The target is an ABM domain-containing protein from Actinomycetes; the sequence used may be one domain of it. ABM domains are small folds best known from antibiotic biosynthesis monooxygenases. Every structure and every binding outcome on this page was computed, none was measured, and whether any of these designs really binds is unknown.

Target sequence: MQPVTWINIFAVPADRAEEFSAIWHDLFAPHFSAKPGFVSYRMHRATSPDTRFRFVNVTLWESAEHIAAAHDERFRELVSRPELDGITAHPGIYEIISEG

The binder is an antibody Fv, a heavy-chain and a light-chain variable domain. Residues are numbered sequentially along each chain, not by an antibody scheme.

Starting binder: VH: QVQLVESGGGLVKPGGSLRLSCVSSGFSFNKYIMSWVRQAPGGGLEWVANIRQYINMEYYVDSVKGRFTSSRDNTKNSLFLQLNSLRAEDTGIYYCTRIESKENNWGQGTLVTVSS VL: DVVLTQSPLSLPVILGQPASISCRSSQSLLDSDGDTRLNWFQQRPGQSPRRLIYKVSNRDSGVPERFSGSGSGTDFTLEISRVEAEDVGIYYCMQDTPVSSTFGQGTKVEIK

Predicted complex (target, then binder):
């Protein structure tokens, strides 16, 4: 029973970092946290001001099917909000191949 | 206006292959889950496959797993279904469709006939 | 896996009279958001399917008010309050999720 990892990497302009962080926390975190199979998330912000990818979210799920089910009509509504224009996401599904 | 236009159907022998295409217009294709639904002659509707907009996962009805592959090209507003190892029971009209709470769209369908 | 069972499979109707189609699910269709994604489709002879009802009871744009949907959990109904000639066709219930979709077997509606 190994959790499946969803990693999403966001390109967010520096002057929009606080807006993005608030939207993700207020809208996306509750959405995913309420879905079957959700385990946990960790949202990371880059410490370097000179970065292409300002945020990285690492989310653990019980299965890839649960990840897919969580990307539903409500998710599409959330991701379509005008406040997210100009922000790009680069998601992927990963497995843990080692830990220390 | 939303349009979905399927193509690529035809007559093929068992064991053969076809590639179906669906070209869309009138909506932001890259934001939606797209699906394939088929209908055997005189039969009911059967969902066949979908393909997601945000993850690289496709789901298939059991009877086509390992034989059919769905894909999409968001830059061309196009959905594809590769049909391999075709069987007589795969005969039917194949629709591409967008089923949403606010929007529901179907193409006219493309006929696939698998016959000796 | 969800199985949708429609009843009846053949429904002869009289113009101007009510008609009712049942759809039963093998398991509850209530999702974690409190939504039930049970839809009804109409397919007229020689045409592509058309959605009539989404999320149990919401009528699609342009769908006549004589069509209504109801139900919860595992039991759902499509009603036509007064059947008209253009209502001839096959009706399907359907459940969709972000992962997959399932149709009922269909109910053929004919004027008698």
């Amino acid at each position: 029973m190994q959790p499946v990892t969803w990693i999403n990497i966001f390109a967010v302009p520096a002057d929009r970092a606080e807006e993005f962080s608030a939207i993700w926390h207020d809208l996306f975190a509750p959405h995913f946290s309420a879905k079957p199979g959700f385990v946990s998330y960790r949202m990371h912000r880059a410490t370097s001001p000179d970065t292409r990818f300002r945020f990285v979210n690492v989310t653990l799920w019980e299965s890839a099917e649960h990840i897919a089910a969580a990307h539903d009509e409500r998710f599409r509504e959330l991701v379509s909000r005008p406040e997210l224009d100009g922000i790009t996401a680069h998601p992927g599904i990963y497995e843990i191949i080692s830990e220390g | 206006q939303v349009q979905l236009v399927e193509s690529g159907g035809g007559l093929v022998k068992p064991g053969g292959s076809l590639r179906l295409s669906c070209v869309s217009s009138g909506f932001s294709f890259n934001k939606y889950i797209m699906s394939w639904v088929r209908q055997a002659p005189g039969g009911g509707l059967e969902w066949v496959a979908n393909i997601r907009q945000y993850i690289n996962m496709e789901y298939y009805v059991d009877s086509v797993k390992g034989r059919f592959t769905s894909s999409r090209d968001n830059t061309k507003n196009s959905l594809f279904l590769q049909l391999n190892s075709l069987r007589a029971e795969d005969t039917g009209i194949y629709y591409c469709t967008r089923i949403e709470s606010k929007e529901n769209n179907w193409g006219q369908g493309t006929l696939v006939t698998v016959s000796s | 896996d969800v199985v949708l069972t429609q009843s009846p499979l053949s429904l002869p109707v009289i113009l101007g009279q009510p008609a009712s189609i049942s759809c039963r699910s093998s398991q509850s269709l209530l999702d974690s958001d409190g939504d039930t994604r049970l839809n009804w489709f109409q397919q007229r002879p020689g045409q592509s399917p058309r959605r009539l009802i989404y999320k149990v009871s919401n009528r699609d744009s342009g769908v006549p008010e004589r069509f209504s949907g109801s139900g919860s959990g595992t039991d759902f109904t499509l009603e036509i309050s007064r059947v008209e000639a253009e209502d001839v066709g096959i009706y399907y219930c359907m459940q969709d999720t972000p992962v997959s979709s399932t149709f009922g077997q269909g109910t053929k509606v004919e004027i008698k």

The modelled site has a nonpolar floor, with target Trp6, Ala68, Ala69 and Ile93 among its residues, and a charged rim that includes target Lys35, Asp72, Glu73 and Arg76. In the starting design, the second heavy-chain loop lay over the floor: Arg52, Ile55, Met57 and Tyr59 packed there, with Tyr54 on target Phe75 and Val79. The third heavy-chain loop and the first light-chain loop faced the charges. Light-chain Pro98 and Val99 covered the alanines. This design was the first incumbent.

## Mutant 1: heavy-chain Ile33, light-chain Asp33

Edited by heavy-chain isoleucine 33 to leucine and light-chain aspartate 33 to glycine, the binder was predicted to bind the target far less strongly, and the incumbent stayed. Ile33 had touched target His71 and Arg76 only lightly. Asp33 had formed a salt bridge with target Lys35, though it also sat near the like charge of target Asp72. The mutant's modelled placement was too uncertain to read new contacts. Glycine has no charge to offer Lys35, which may explain part of the loss.

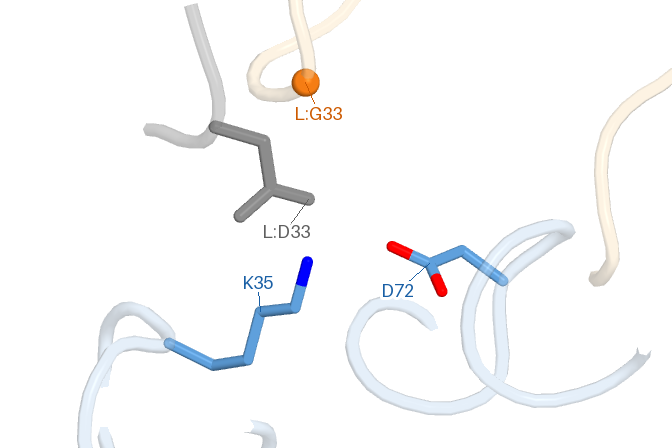
Close-up of light-chain aspartate 33 to glycine, with the old side chain in gray, the new one in orange, and target Lys35 and Asp72 in blue. Each close-up shows one of several predicted models, with close polar atoms joined by dashes; only those that persist from model to model count as bonds in the text.

## Mutant 2: heavy-chain Ser101, light-chain Ser32

The likely effect of heavy-chain serine 101 to aspartate and light-chain serine 32 to arginine was that binding got much weaker, so the incumbent was kept. Ser101 had hydrogen-bonded to target Glu73, and Ser32 had packed on target Pro36. No trustworthy interface was modelled for the mutant. Both replacements put a charge near a like one, aspartate by Glu73 and arginine in the neighbourhood of Lys35, so repulsion is a reasonable inference.

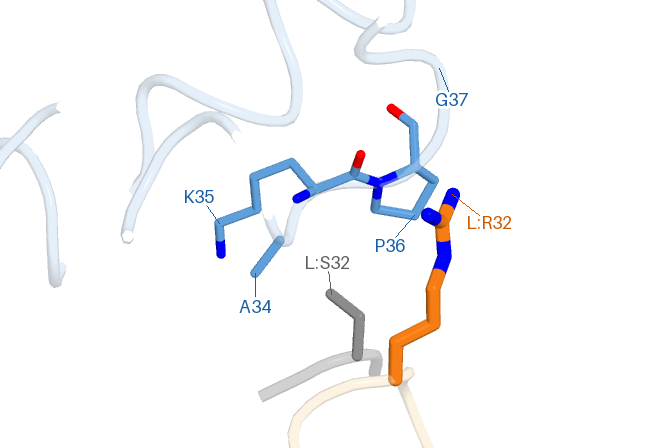
Close-up of light-chain serine 32 to arginine, the mutant laid onto the earlier design's pose, with target Ala34, Lys35, Pro36 and Gly37.

## Mutant 3: heavy-chain Tyr32, light-chain Val99

If heavy-chain tyrosine 32 to valine and light-chain valine 99 to serine were tested together, the mutant should come out behind the incumbent, which therefore remained. Tyr32 had packed on target Arg76, and Val99 on target Glu65, Ala68 and Ala69. The model gave no dependable new contacts. Serine is smaller and more polar than valine, so it probably suits the alanine surface less well, but the two replacements were not separated.

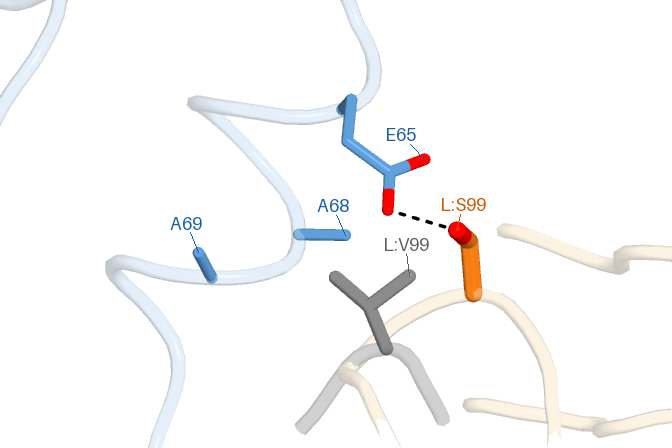
Close-up of light-chain valine 99 to serine, with target Glu65, Ala68 and Ala69.

## Mutant 4: heavy-chain Ile55, light-chain Asp33

Edited by heavy-chain isoleucine 55 to tyrosine and light-chain aspartate 33 to glutamate, the binder was predicted to bind the target far more strongly, and this mutant became the incumbent. Residue 55 packed on target Trp6 both before and after. Glu33 kept the salt bridge with target Lys35 and the nearby like charge of target Asp72, and added packing on target Arg74. Light-chain Ser32 gained a hydrogen bond to Lys35. Glutamate's extra length may have helped it reach Arg74, but the pair shares the credit.

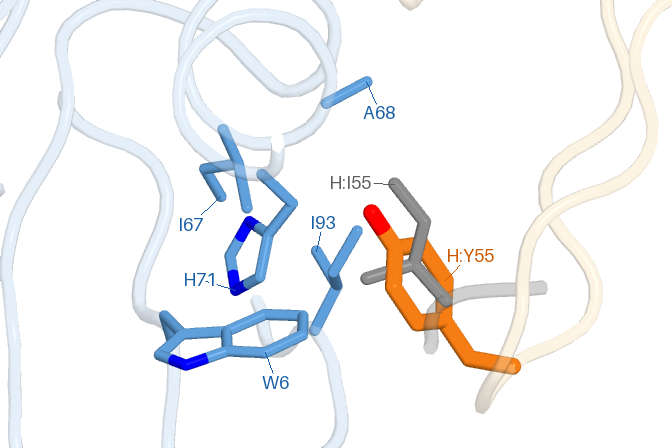
Close-up of heavy-chain isoleucine 55 to tyrosine, with target Trp6, Ile67, Ala68, His71 and Ile93.

## Mutant 5: heavy-chain Arg52 and Tyr55

The likely effect of heavy-chain arginine 52 to methionine and tyrosine 55 to isoleucine was that binding got stronger, and both replacements were carried forward in a new incumbent. The second restored the starting residue. Arg52 had hydrogen-bonded to the backbone of target Ala68 and His71; Met52 gave that up but still packed on Ala68. Ile55 stayed on target Trp6, and heavy-chain Tyr59 now packed on target Glu65. An uncharged, flexible methionine plausibly fits the nonpolar floor better than arginine, though the mutant does not isolate it.

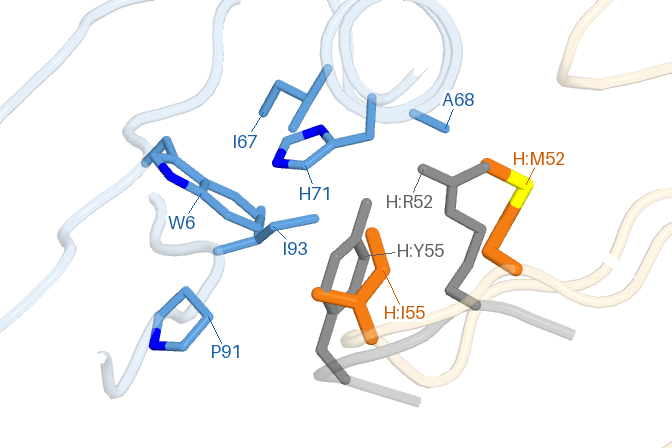
Close-up of heavy-chain tyrosine 55 to isoleucine and arginine 52 to methionine, with target Trp6, Ile67, Ala68, His71, Pro91 and Ile93.

## Mutant 6: light-chain Arg37 and Ser101

If light-chain arginine 37 to tyrosine and serine 101 to tyrosine were tested together, the mutant should come out far behind the incumbent, which stayed in place. Arg37 had held a salt bridge with target Glu73, whereas Tyr37 made only slight contact there. Light-chain residue 101 had no lasting target contact in either form. The hydrogen bond from light-chain Ser32 to target Lys35 also disappeared. Losing a charge opposite Glu73 may have contributed, but these contacts do not settle which replacement did the harm.

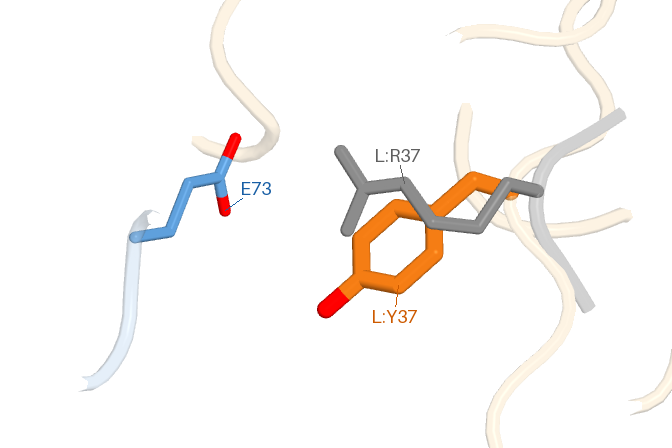
Close-up of light-chain arginine 37 to tyrosine, with target Glu73.

## Mutant 7: light-chain Pro98 and Ser100

Edited by light-chain proline 98 to glycine and serine 100 to threonine, the binder was predicted to bind the target less strongly, and the incumbent was retained. Pro98 had packed on target Ala69 and Asp72; Gly98 held neither. Residue 100 made no lasting contact before or after. Light-chain Lys55 gained a salt bridge with target Glu73, evidently without making up the difference. Glycine has no side chain to cover Ala69, which is the likeliest reason.

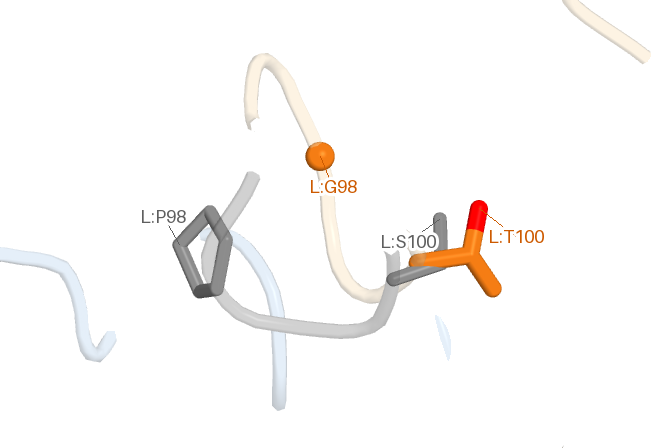
Close-up of light-chain proline 98 to glycine and serine 100 to threonine, the old binder laid onto the new pose, with no target residue close enough to be drawn.

## Mutant 8: heavy-chain Asn30, light-chain Glu33

The likely effect of heavy-chain asparagine 30 to aspartate and light-chain glutamate 33 to aspartate was that binding got neither stronger nor weaker, so the incumbent did not change. Heavy-chain residue 30 had no lasting target contact in either form. Asp33 kept the salt bridge with target Lys35 and the like charge near target Asp72, but lost the packing on target Arg74. The preserved negative charge opposite Lys35 may account for the even result.

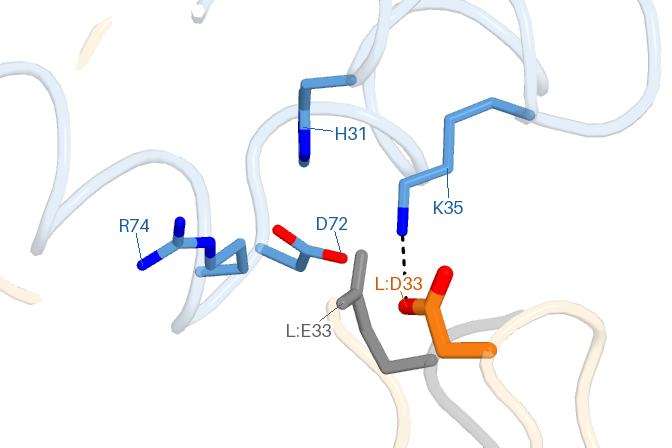
Close-up of light-chain glutamate 33 to aspartate, with target His31, Lys35, Asp72 and Arg74.

## Mutant 9: light-chain Arg37 and Asp96

If light-chain arginine 37 to tyrosine and aspartate 96 to asparagine were tested together, the mutant should come out level with the incumbent, which was kept. This time Tyr37 packed on target Glu73 in place of the salt bridge. Residue 96 had no lasting contact either way. Light-chain Ser32 exchanged its hydrogen bond to target Lys35 for one to the backbone of target Ala34, while light-chain Glu33 and Asp35 gained salt bridges with target Arg74. Those new charge pairs may have offset the lost one. Tyr37 was thus tolerated here, unlike in its earlier pairing.

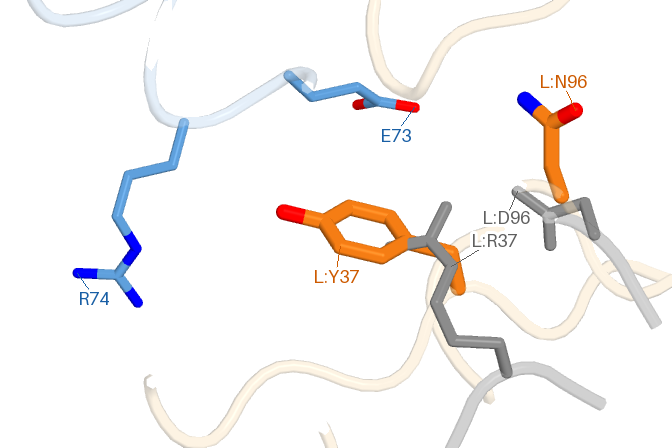
Close-up of light-chain arginine 37 to tyrosine and aspartate 96 to asparagine, with target Glu73 and Arg74.

## Mutant 10: heavy-chain Ile55, light-chain Val99

Edited by heavy-chain isoleucine 55 to tryptophan and light-chain valine 99 to arginine, the binder was predicted to bind the target far less strongly, leaving the incumbent in place. Ile55 had packed on target Trp6, and Val99 on target Glu65, Ala68 and Ala69. The modelled placement was again too unsure to show what replaced them. Arginine brings a charge to a surface made largely of alanine, a plausible cause, but tryptophan's bulk could equally be to blame.

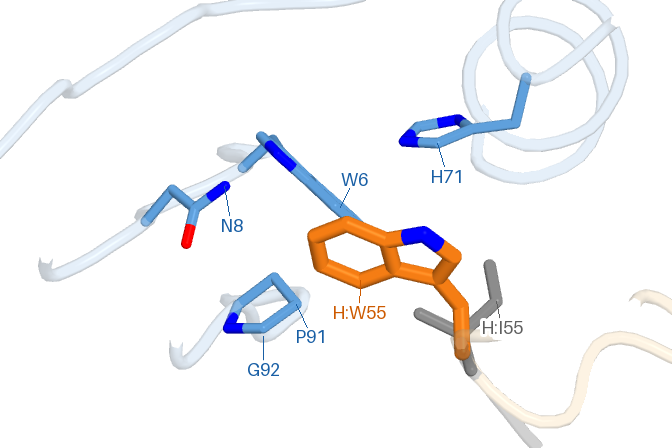
Close-up of heavy-chain isoleucine 55 to tryptophan, the mutant laid onto the earlier design's pose, with target Trp6, Asn8, His71, Pro91 and Gly92.

## Mutant 11: heavy-chain Tyr54 and Ile55

The likely effect of heavy-chain tyrosine 54 to glutamate and isoleucine 55 to alanine was that binding got weaker, and the incumbent stood. Tyr54 had packed on target Phe75 and Val79; Glu54 packed on target Pro91 instead. Ala55 still packed on target Trp6. A hydrogen bond from the heavy-chain Ser101 backbone to target Glu73 was lost, as was light-chain Val99's packing on target Ala69, while light-chain Lys55 gained a salt bridge with Glu73. A charged glutamate is probably a poor stand-in for an aromatic ring beside phenylalanine and valine.

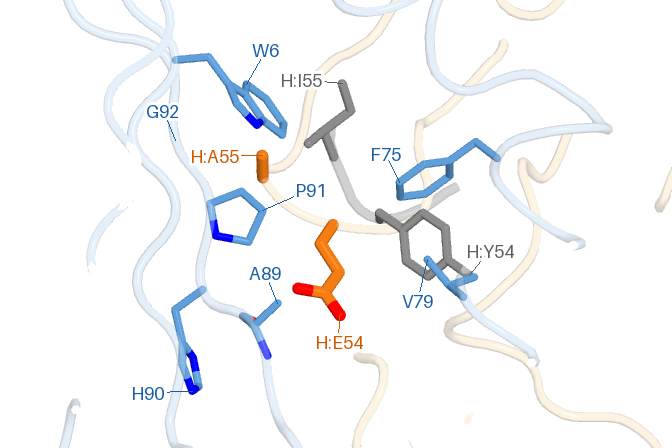
Close-up of heavy-chain tyrosine 54 to glutamate and isoleucine 55 to alanine, with target Trp6, Phe75, Val79, Ala89, His90, Pro91 and Gly92.

## Mutant 12: heavy-chain Ile55 and Tyr59

If heavy-chain isoleucine 55 to leucine and tyrosine 59 to tryptophan were tested together, the mutant should come out level with the incumbent, which was not replaced. Leu55 kept target Trp6 and added target Ile67, His71 and Pro91. Trp59 kept target Glu65 and Ala68 and added target Ala64. Both replacements preserved the nonpolar or aromatic character of their positions, which fits the even result; why the extra contacts brought no predicted gain is not clear.

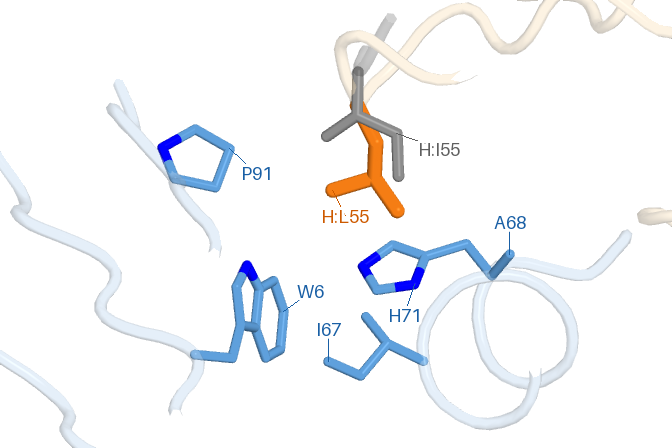
Close-up of heavy-chain isoleucine 55 to leucine, with target Trp6, Ile67, Ala68, His71 and Pro91.

## Mutant 13: heavy-chain Tyr59, light-chain Arg37

Edited by heavy-chain tyrosine 59 to asparagine and light-chain arginine 37 to valine, the binder was predicted to bind the target far less strongly, so the incumbent remained. Tyr59 had packed on target Glu65 and Ala68, and Arg37 had paired with target Glu73. Neither new residue kept a lasting target contact, and light-chain Val99 lost its packing on Glu65. Asparagine lacks the aromatic ring and valine the charge, so both losses may have counted.

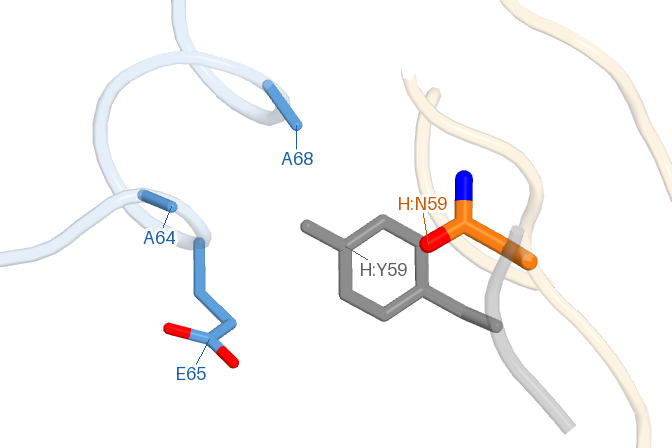
Close-up of heavy-chain tyrosine 59 to asparagine, with target Ala64, Glu65 and Ala68.

## Mutant 14: heavy-chain Tyr32 and Glu103

The likely effect of heavy-chain tyrosine 32 to leucine and glutamate 103 to phenylalanine was that binding got stronger, and the mutant became the incumbent. Tyr32 had packed on target Arg76, which Leu32 met only lightly. Residue 103 had no lasting contact before or after. Around them, heavy-chain Lys31 came to pack on target Val79, Ile33 on Arg76 and Met52 on target His71. Light-chain Val99 lost target Ala69. Heavy-chain Glu100 no longer sat as a like charge close to target Glu73, and that relief may have helped, but the direct contacts do not explain the gain.

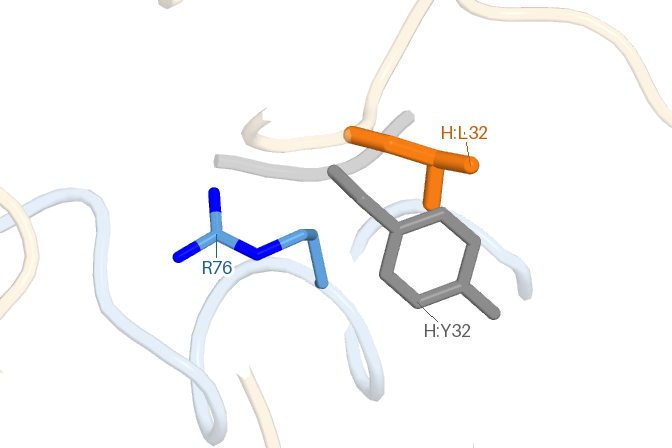
Close-up of heavy-chain tyrosine 32 to leucine, with target Arg76.

## Mutant 15: heavy-chain Ser101, light-chain Ser32

If heavy-chain serine 101 to tyrosine and light-chain serine 32 to phenylalanine were tested together, the mutant should come out far behind the incumbent, which was kept. Ser101 had hydrogen-bonded to target Glu73, partly through its backbone; Tyr101 only packed there. Ser32 gave up its hydrogen bond to target Lys35, and Phe32 packed on target Pro36, Glu65, His66 and Ala69. Heavy-chain Met52, Ile55 and Met57 lost packing on target His71, Ala68 and Ile67 respectively. A few contacts appeared elsewhere, including a hydrogen bond from heavy-chain Asn56 to the backbone of target Pro91. Trading small polar residues for large aromatic ones probably cost more than the new packing returned.

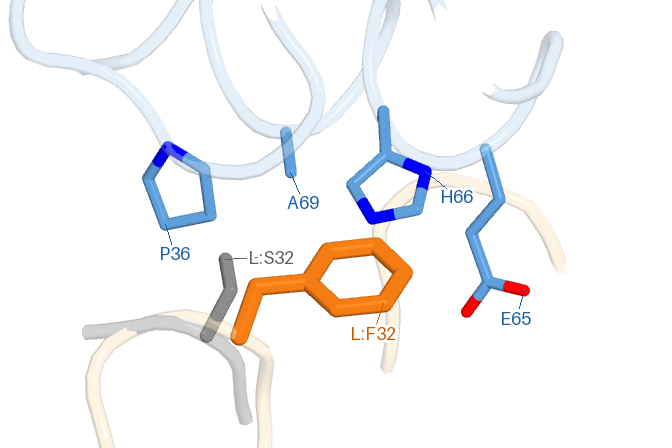
Close-up of light-chain serine 32 to phenylalanine, the old binder laid onto the new pose, with target Pro36, Glu65, His66 and Ala69.

## Mutant 16: heavy-chain Met52, light-chain Glu33

Edited by heavy-chain methionine 52 to phenylalanine and light-chain glutamate 33 to aspartate, the binder was predicted to bind the target less strongly, and the incumbent was unchanged. Met52 had packed on target Ala68 and His71; Phe52 kept His71, lost Ala68 and turned up on target Phe75 and Arg76. Asp33 kept the salt bridge with target Lys35 but not the packing on target Arg74. Heavy-chain Glu100 again sat as a like charge near target Glu73, and light-chain Arg37 near Arg76. Those like charges may have contributed. The same light-chain replacement had been level in an earlier pairing, which casts more suspicion on Phe52 without proving it.

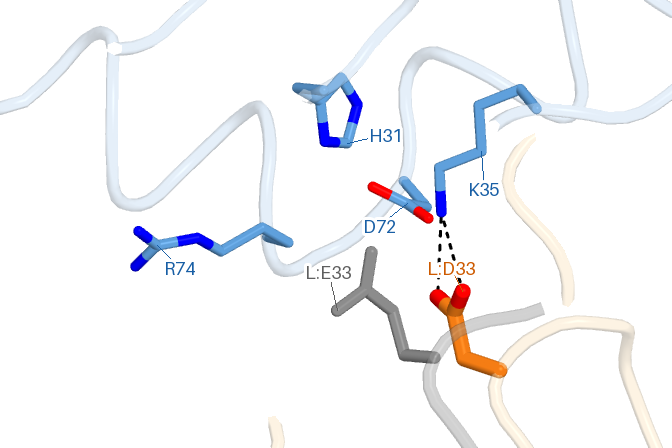
Close-up of light-chain glutamate 33 to aspartate, with target His31, Lys35, Asp72 and Arg74.

## The best design

The overall best was mutant 14, predicted to bind far more strongly than the starting design. It differs from the start by heavy-chain tyrosine 32 to leucine, arginine 52 to methionine and glutamate 103 to phenylalanine, and light-chain aspartate 33 to glutamate.

Final binder: VH: QVQLVESGGGLVKPGGSLRLSCVSSGFSFNKLIMSWVRQAPGGGLEWVANIMQYINMEYYVDSVKGRFTSSRDNTKNSLFLQLNSLRAEDTGIYYCTRIESKFNNWGQGTLVTVSS VL: DVVLTQSPLSLPVILGQPASISCRSSQSLLDSEGDTRLNWFQQRPGQSPRRLIYKVSNRDSGVPERFSGSGSGTDFTLEISRVEAEDVGIYYCMQDTPVSSTFGQGTKVEIK

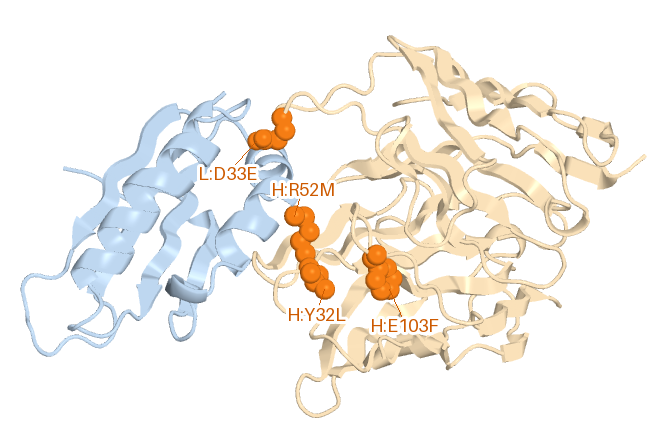
The whole final complex, with the target in pale blue, the binder in pale orange, and the side chains that differ from the start as orange spheres.

## What this target wants from a binder

The predictions favor a nonpolar and aromatic second heavy-chain loop over the floor around target Trp6 and Ala68. Position 52 did best as methionine. Position 55 did well as isoleucine, with leucine level in its pairing, and position 59 suited tyrosine or tryptophan. Tyrosine 54 is worth keeping beside target Phe75. Asparagine at 59 and glutamate at 54 belonged to losing pairs, so the case against them is suggestive only.

Around the charged rim, the predictions favor an acid at light-chain position 33 facing target Lys35, and small serines at heavy-chain 101 and light-chain 32. Charged or bulky replacements at those two serines fared much worse, but always as a pair, so the blame cannot be divided. Arginine at light-chain 37 matches target Glu73; tyrosine was level in one pairing and far behind in another. Light-chain Pro98 and Val99 appear best left nonpolar, since glycine at 98 and serine or arginine at 99 all appeared in weaker mutants.

Heavy-chain Leu32 and Phe103 came with a predicted gain that their own contacts do not explain, so they are safer to copy together than to generalize from.